# Reshaping a minibinder against a fungal PLD domain

A phenylalanine on one of the target's strands sat in the thick of this binding site, ringed by side chains from the binder's sheet and second helix. The target was a PLD phosphodiesterase domain-containing protein from Aureobasidium pullulans, and its partner was an 89-residue minibinder.

Target sequence: MTPQQQQQAHLPIHAPLDLKDIPTIFLPSPHNRNPSFRLPWQTSAPPPPTPLNTFFLRSLASAETEIYIQTPNLTAPPVLTAILRTLHRGINIHIVTSEKLMILEQLVTAGTTTSRCISKLITRYQDLCSSQTTDLEAGRPKMGDLRIEYFTPKGQGRGEPQQSHLKCTIVDGELVILGSGNLDRASWFTSQELGVAFFDKGFAEKLRIDLEGALKGRVRRVL

Starting binder: MTLRELVAEYQPDNGKPSIESMRVVDDEDDGSRSAVIRATVTRPNPDVLRAIFGDDGDEVTVSTEDFSLTIRKDGDKATSTIRLRLDSN

Backbone model:
Amino acid sequence: MTPQQQQQAHLPIHAPLDLKDIPTIFLPSPHNRNPSFRLPWQTSAPPPPTPLNTFFLRSLASAETEIYIQTPNLTAPPVLTAILRTLHRGINIHIVTSEKLMILEQLVTAGTTTSRCISKLITRYQDLCSSQTTDLEAGRPKMGDLRIEYFTPKGQGRGEPQQSHLKCTIVDGELVILGSGNLDRASWFTSQELGVAFFDKGFAEKLRIDLEGALKGRVRRVL
Amino acid sequence: MTLRELVAEYQPDNGKPSIESMRVVDDEDDGSRSAVIRATVTRPNPDVLRAIFGDDGDEVTVSTEDFSLTIRKDGDKATSTIRLRLDSN
């Protein structure tokens, strides 16, 4: 390591945080050796109620303002259902995902792709928006705003990330969930995964700034 | 239920976890940027530890291309080190 490289390593984009008393939660998702078999046309089985799966779903259900989701794959039916229910409660949701990452794996494990699930989600969301007058008459909140972007590299050059595998969900700008698991069928029904959550607005805000900086010029909006 | 109430259900009654530091650093090998987070929880939920470590383990690492998490048990503490690869300069 040259002296200049050492000097650059001591100049982070934002200052180190020394935070105390941050609620921290470990969220295992054990391997499911006997996953439920379902034919493709059948209604989705509930996911195993692992600590990670359960906490994620309860976090969306507890949201009061907004949710940010960054995930390379989004094919898990319980997650897609929870997103729609949360939007129906008036919560804004911003999703950054991948259009073409791991397509063959998705087809094998989930029978679909992220882009197909996103198109279906957009259609279902738009249908719900069309019925919004009925919801307002029943006293329900206005539908939340849905924003969806695909990770898109700036170009093909060396050093330019061509894909992102980051898994991060931020609820109400204060609850951060990180982990190894995608929001896909393999991670939600079978694979061993490990997550961690932090509950702190300051940490969530600084992390969100870093994530947005890394994505600058690297997203394409599709809703 | 509020997020605060939800989080409280998952907290131990003893001690408070903390994030000791968060830094954004360049990866020396490829120039990528990473956030490094270290957090310690005193007397974490024993059922959670069993799910993480099984009967005999005291360290687990999970890694993906953009994320690593190491949890190490030492006495009544569990310390996590997280690396998030942010990918851009």

Each trial made one substitution in the current lead, meaning the best design so far, and was judged against it. Every structure and outcome here reflects how a computer model saw the interface, and none was measured in a lab.

## Trial 1: threonine in place of Leu6

Leu6, in the binder's first helix, rested against the target's Phe55, Arg58 and Ser59. Threonine here was predicted to be deleterious. It kept Phe55 and hydrogen-bonded to the target's Ser62, but let go of Arg58 and Ser59. The new bond probably could not repay the loss of leucine's reach, and threonine also tends to suit helices less well.

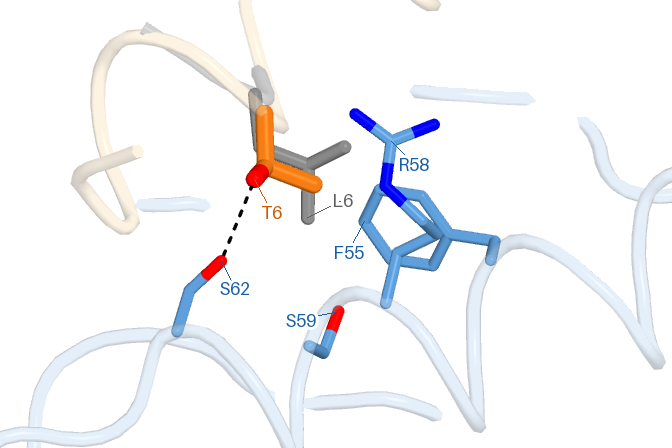
Threonine (orange) in place of Leu6 (gray), with the target's Phe55, Arg58, Ser59 and Ser62 in blue. Each close-up shows one of several predicted models, with close polar atoms joined by dashes; the text follows the consensus of the predictions, so the two can differ.

## Trial 2: threonine in place of Lys16

Lys16, on the binder's first strand, lay against the target's Asp21. With threonine, the modelled interaction got weaker. The shorter side chain found no lasting partner, which suggests that lysine's length or positive charge had been useful beside the acidic residue.

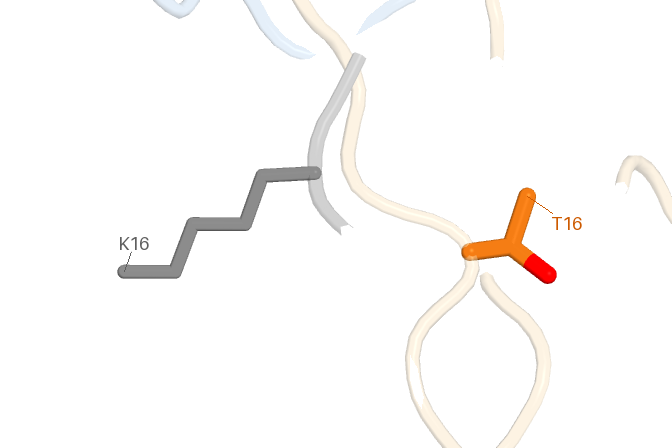
Threonine in place of Lys16, with the old binder overlaid on the new pose and no target residue near enough to draw.

## Trial 3: tyrosine in place of Phe67

Phe67, on the binder's fourth strand, covered the target's Leu178, Gly179 and Ser180. Tyrosine was expected to reduce affinity. Its ring met the same residues, but nearby the binder's Thr64 lost Ser180 and Glu65 no longer leaned on the target's His165. The added hydroxyl may have been hard to accommodate on this largely nonpolar surface.

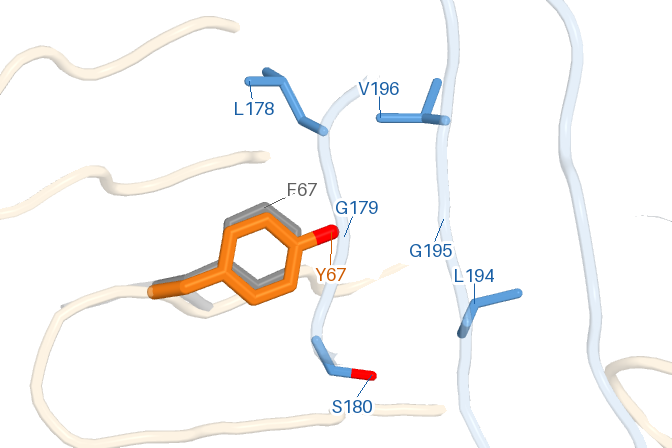
Tyrosine in place of Phe67, among target residues including Leu178, Gly179 and Ser180.

## Trial 4: phenylalanine in place of Ile52

From the binder's second helix, Ile52 touched the target's Phe26, Pro28 and Leu194. Phenylalanine left predicted binding essentially unchanged, so isoleucine stayed. The ring kept Pro28 and Leu194 while losing Phe26. This greasy patch seemed to tolerate a larger hydrophobic group without rewarding it.

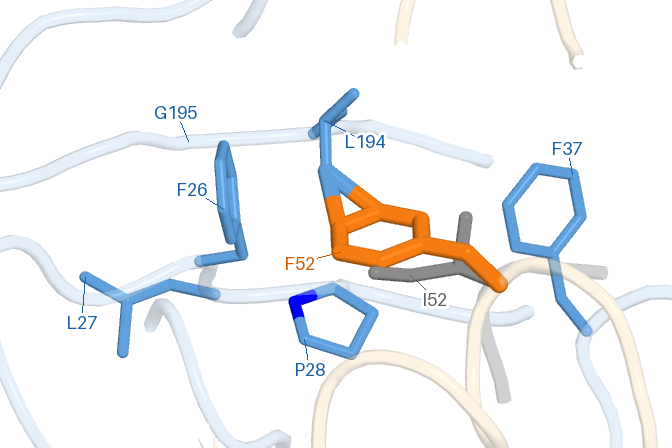
Phenylalanine in place of Ile52, near target residues including Phe26, Pro28 and Leu194.

## Trial 5: tryptophan in place of Arg4

Arg4, in the binder's first helix, leaned on the target's Phe199. Putting tryptophan there was predicted to be harmful. It touched the same phenylalanine and nothing changed elsewhere, so the contacts do not explain the result.

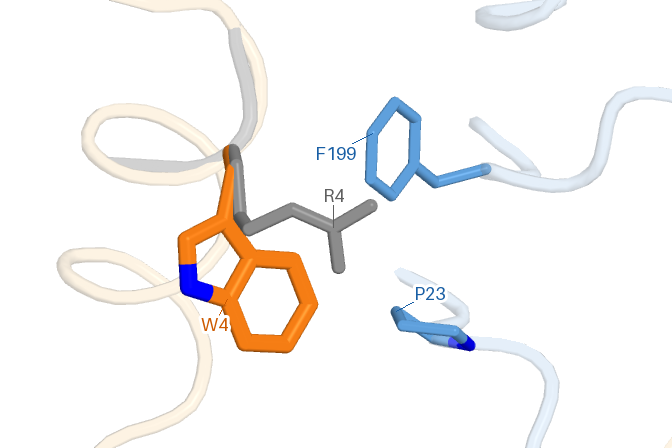
Tryptophan in place of Arg4, beside the target's Pro23 and Phe199.

## Trial 6: alanine in place of Gly15

Gly15 sat in the loop before the binder's first strand, with no stable hold on the target. Alanine was predicted to be beneficial, and this design became the current lead. Alanine made no lasting contact either, and the binder's Pro17 even lost a backbone hydrogen bond to the target's Ile22. The contacts offer no explanation, though alanine may have steadied the loop by limiting its flexibility.

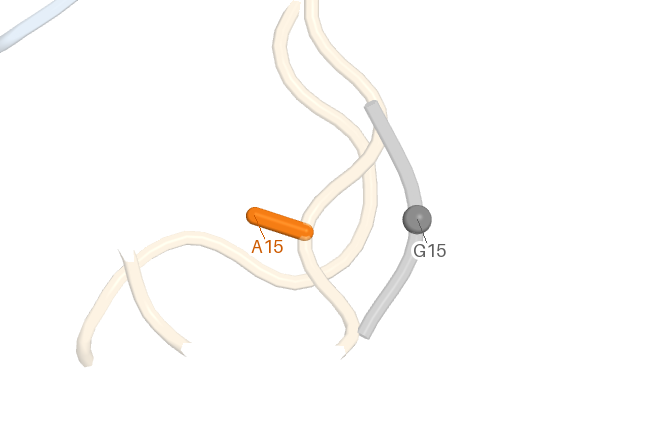
Alanine in place of Gly15, with no target residue close enough to show.

## Trial 7: proline in place of Glu65

Glu65, in the loop between the binder's third and fourth strands, touched and hydrogen-bonded to the target's His165. Proline was predicted to be neutral and was not kept. It stayed against the histidine without the hydrogen bond, hinting that the bond mattered little or that a stiffer loop made up for it.

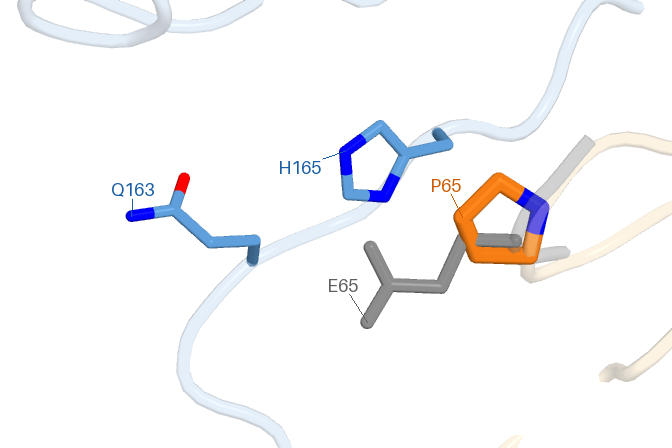
Proline in place of Glu65, next to the target's Gln163 and His165.

## Trial 8: methionine in place of Arg85

Arg85, on the binder's fifth strand, only grazed the target's Leu166. The modelled interaction was about as strong with methionine, and the current lead stood. The new side chain made equally faint contact, so the position probably contributed little with or without a charge.

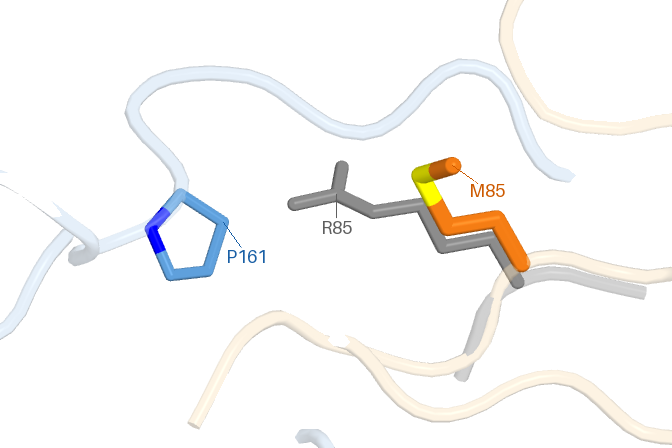
Methionine in place of Arg85, with the target's Pro161.

## Trial 9: leucine in place of Glu9

Glu9, in the binder's first helix, formed a salt bridge with the target's Arg58. Leucine was predicted to be harmless but offered no gain, so it was set aside. It had no regular target partner, while the binder's Tyr10 picked up a hydrogen bond to Arg58. That bond may have compensated, or the bridge may have been worth little, as is common near water.

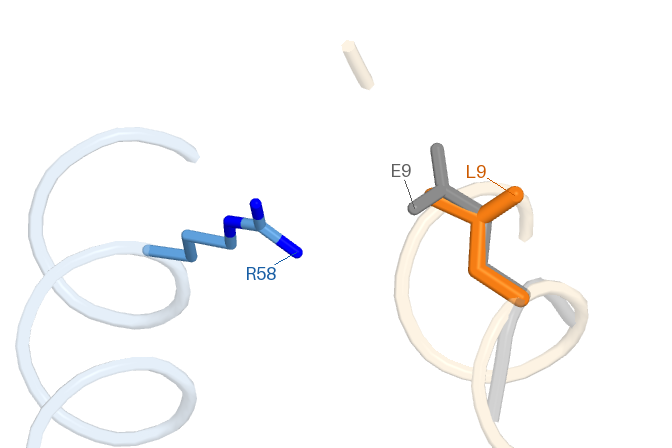
Leucine in place of Glu9, with the target's Arg58.

## Trial 10: lysine in place of Met22

Met22, on the binder's first strand, nestled against the target's Leu17, Phe203 and Leu207. Predicted binding was about the same with lysine, and methionine was retained. Lysine merely brushed the target's Pro16 and Leu17, and the binder's Ile19 lost Phe203. Giving up hydrophobic contact usually has a cost, and the contacts leave it unclear why none appeared.

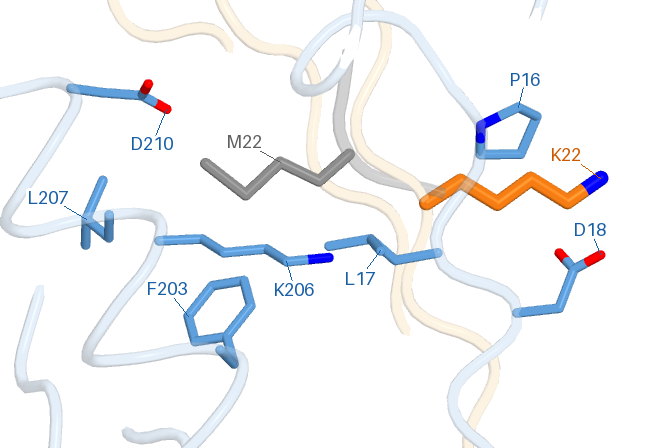
Lysine in place of Met22, near target residues including Pro16, Leu17, Phe203 and Leu207.

## Trial 11: alanine in place of Val62

Val62, on the binder's third strand, met the target's Ser180 and Leu194. Trimming it to alanine was predicted to be neutral, and valine remained. Alanine still reached Leu194, so the lost contact with Ser180 was probably dispensable.

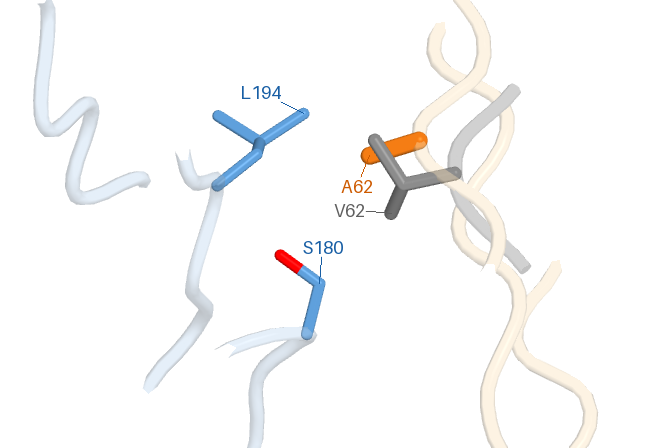
Alanine in place of Val62, beside the target's Ser180 and Leu194.

## Trial 12: isoleucine in place of Asp87

In the current lead, Asp87 in the binder's C-terminal loop made a salt bridge with the target's Arg218. Isoleucine was expected to enhance affinity, and it was carried forward alongside Ala15. It gave up the bridge and settled against the target's Pro161 and Ala214. Covering these nonpolar side chains was probably worth more than a charge pair that had to compete with water.

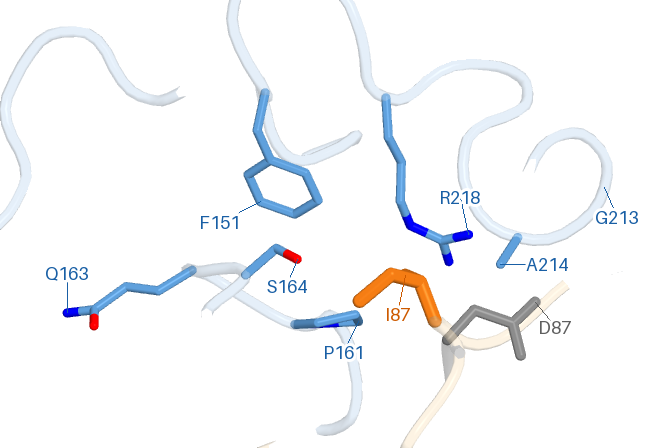
Isoleucine in place of Asp87, among target residues including Pro161, Ala214 and Arg218.

## Trial 13: proline in place of Glu65, alongside Ile87

In the updated lead, the binder's loop residue Glu65 rested on the target's His165 without a hydrogen bond. Proline again left predicted binding unchanged and was not adopted. It preserved the contact, suggesting that either side chain could supply the surface that lay against the histidine.

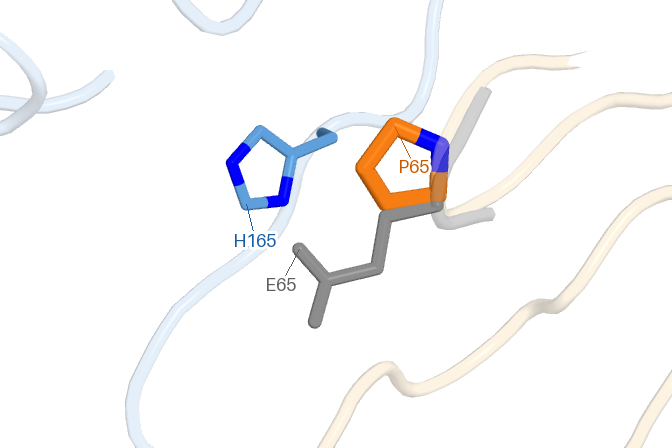
Proline in place of Glu65, beside the target's His165.

## Trial 14: alanine in place of Pro17

Pro17, on the binder's first strand, touched the target's Ile22 and Pro23 and shared a backbone hydrogen bond with its Asp21. The modelled interaction got weaker with alanine.

Alanine kept that bond, added another to the Ile22 backbone and reached the target's Phe198, while the binder's Ala15 bonded to the backbone of the target's Thr24. However, the close fit against Ile22 and Pro23 disappeared, and the binder's Ala39 lost Phe198. Proline's shape and rigidity apparently counted for more than the extra hydrogen bonds.

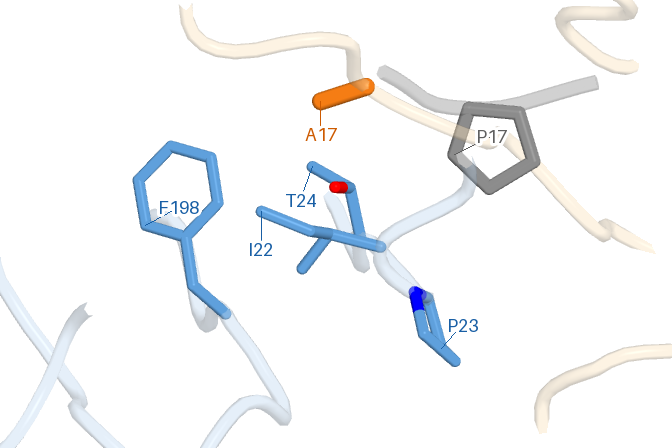
Alanine in place of Pro17, with the target's Ile22, Pro23, Thr24 and Phe198.

## Trial 15: phenylalanine in place of Leu3

Leu3, in the binder's first helix, occupied a pocket formed by the target's Ser62, Val171, Asp172, Glu174, Leu175 and Phe199. Phenylalanine reduced predicted binding. It touched all the same residues, so the contacts give no clear reason, though a broad, flat ring may have fitted less comfortably than leucine.

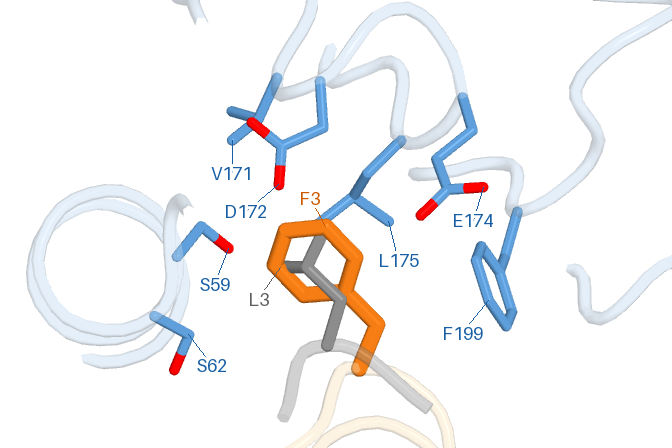
Phenylalanine in place of Leu3, among target residues including Ser62, Val171, Leu175 and Phe199.

## Trial 16: leucine in place of Ser80

Ser80, on the binder's fifth strand, was part of the ring around the target's Phe26. Leucine at this position was predicted to be deleterious. It still met Phe26, but the binder's Val48 and Ile82 parted from the target's Pro28 and Val196, respectively. The extra bulk may have nudged its neighbors away from their partners.

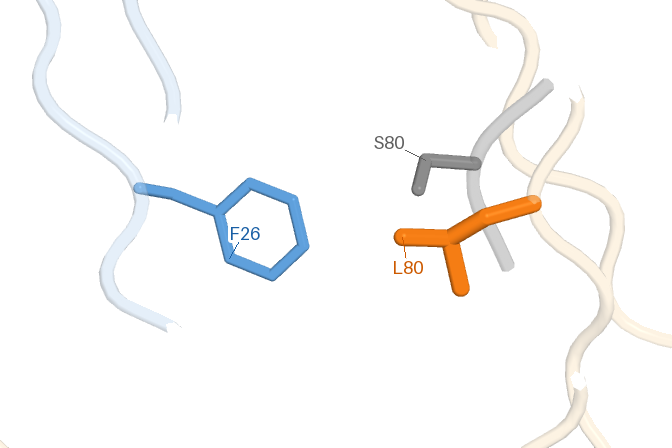
Leucine in place of Ser80, next to the target's Phe26.

## Trial 17: phenylalanine in place of Thr64

Thr64, on the binder's third strand, lay against the target's Ser180. The substitution to phenylalanine was predicted to be harmful. The ring kept Ser180 and extended to the target's His165 and Lys167, while the binder's Glu65 lost the histidine. A large nonpolar group probably suited this polar corner poorly, despite touching more of it.

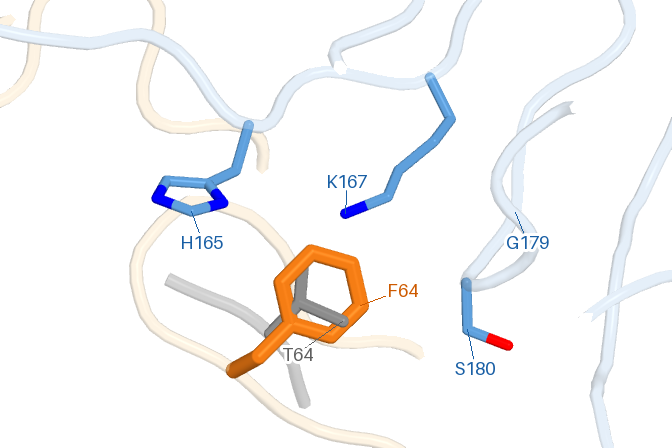
Phenylalanine in place of Thr64, with the target's His165, Lys167, Gly179 and Ser180.

## Trial 18: glutamate in place of Ser21

Ser21, on the binder's first strand, made only glancing contact with the target's Pro16. Glutamate was predicted to be neutral and was left out. It just skimmed the target's Leu17, so the position was probably too peripheral for the new charge to matter.

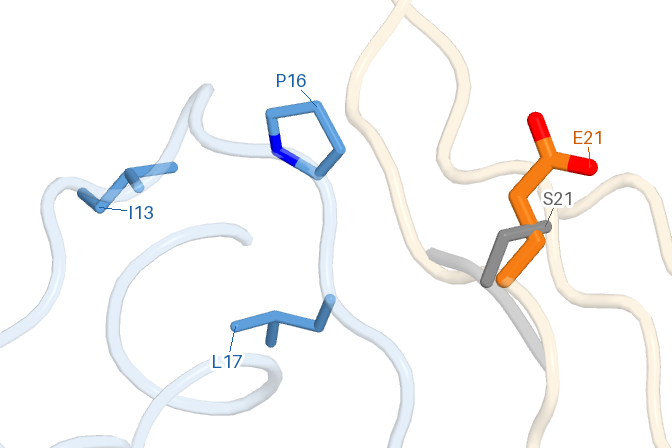
Glutamate in place of Ser21, near the target's Ile13, Pro16 and Leu17.

## The final design: alanine in place of Gly15 and isoleucine in place of Asp87

The best design overall came from trial 12. With these two substitutions, predicted binding was greatly improved over the start, and the interface was modelled with confidence.

Final binder: MTLRELVAEYQPDNAKPSIESMRVVDDEDDGSRSAVIRATVTRPNPDVLRAIFGDDGDEVTVSTEDFSLTIRKDGDKATSTIRLRLISN

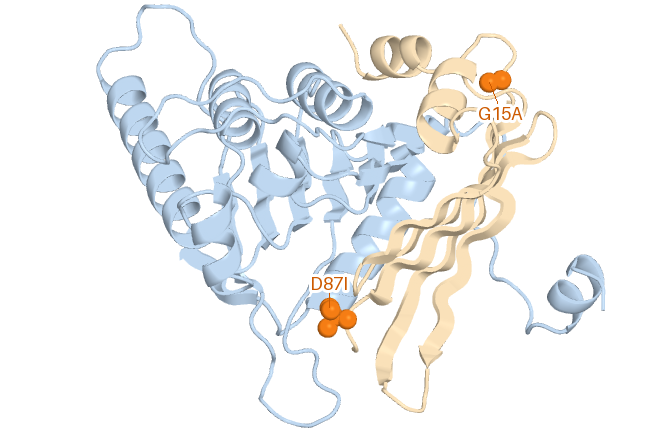
The whole final complex, with the target in pale blue, the binder in pale orange, and the side chains of Ala15 and Ile87 as orange spheres.

## What this target wants from a binder

The predictions favored a broad, closely fitted hydrophobic face. The binder's Val41, Val48, Ile52, Ile71, Ala78 and Ser80 surrounded the target's Phe26, while its Phe67, Leu69, Ile82 and Leu84 covered the target strands bearing Leu178, Leu194, Val196 and Phe198. Most of these binder positions were never varied, so their importance is inferred from the structure.

Where binder positions were tested, the predictions preferred leucine at 3 and 6, arginine at 4, lysine at 16, proline at 17 and phenylalanine at 67, each over a single alternative. The gains came in loops, from alanine at 15 and from a hydrophobic side chain at 87 that could reach the target's Pro161 and Ala214. Binder positions 9, 21, 22, 52, 62, 65 and 85 tolerated the substitutions tried, and neither salt bridge that was removed appeared essential.

The predictions argued against extra bulk at binder positions 3, 64 and 80, a hydroxyl on the ring at 67, and trading snug side-chain contact for hydrogen bonds at 6 or 17. They favored preserving the fit of the central face and covering nonpolar target surface at its edge.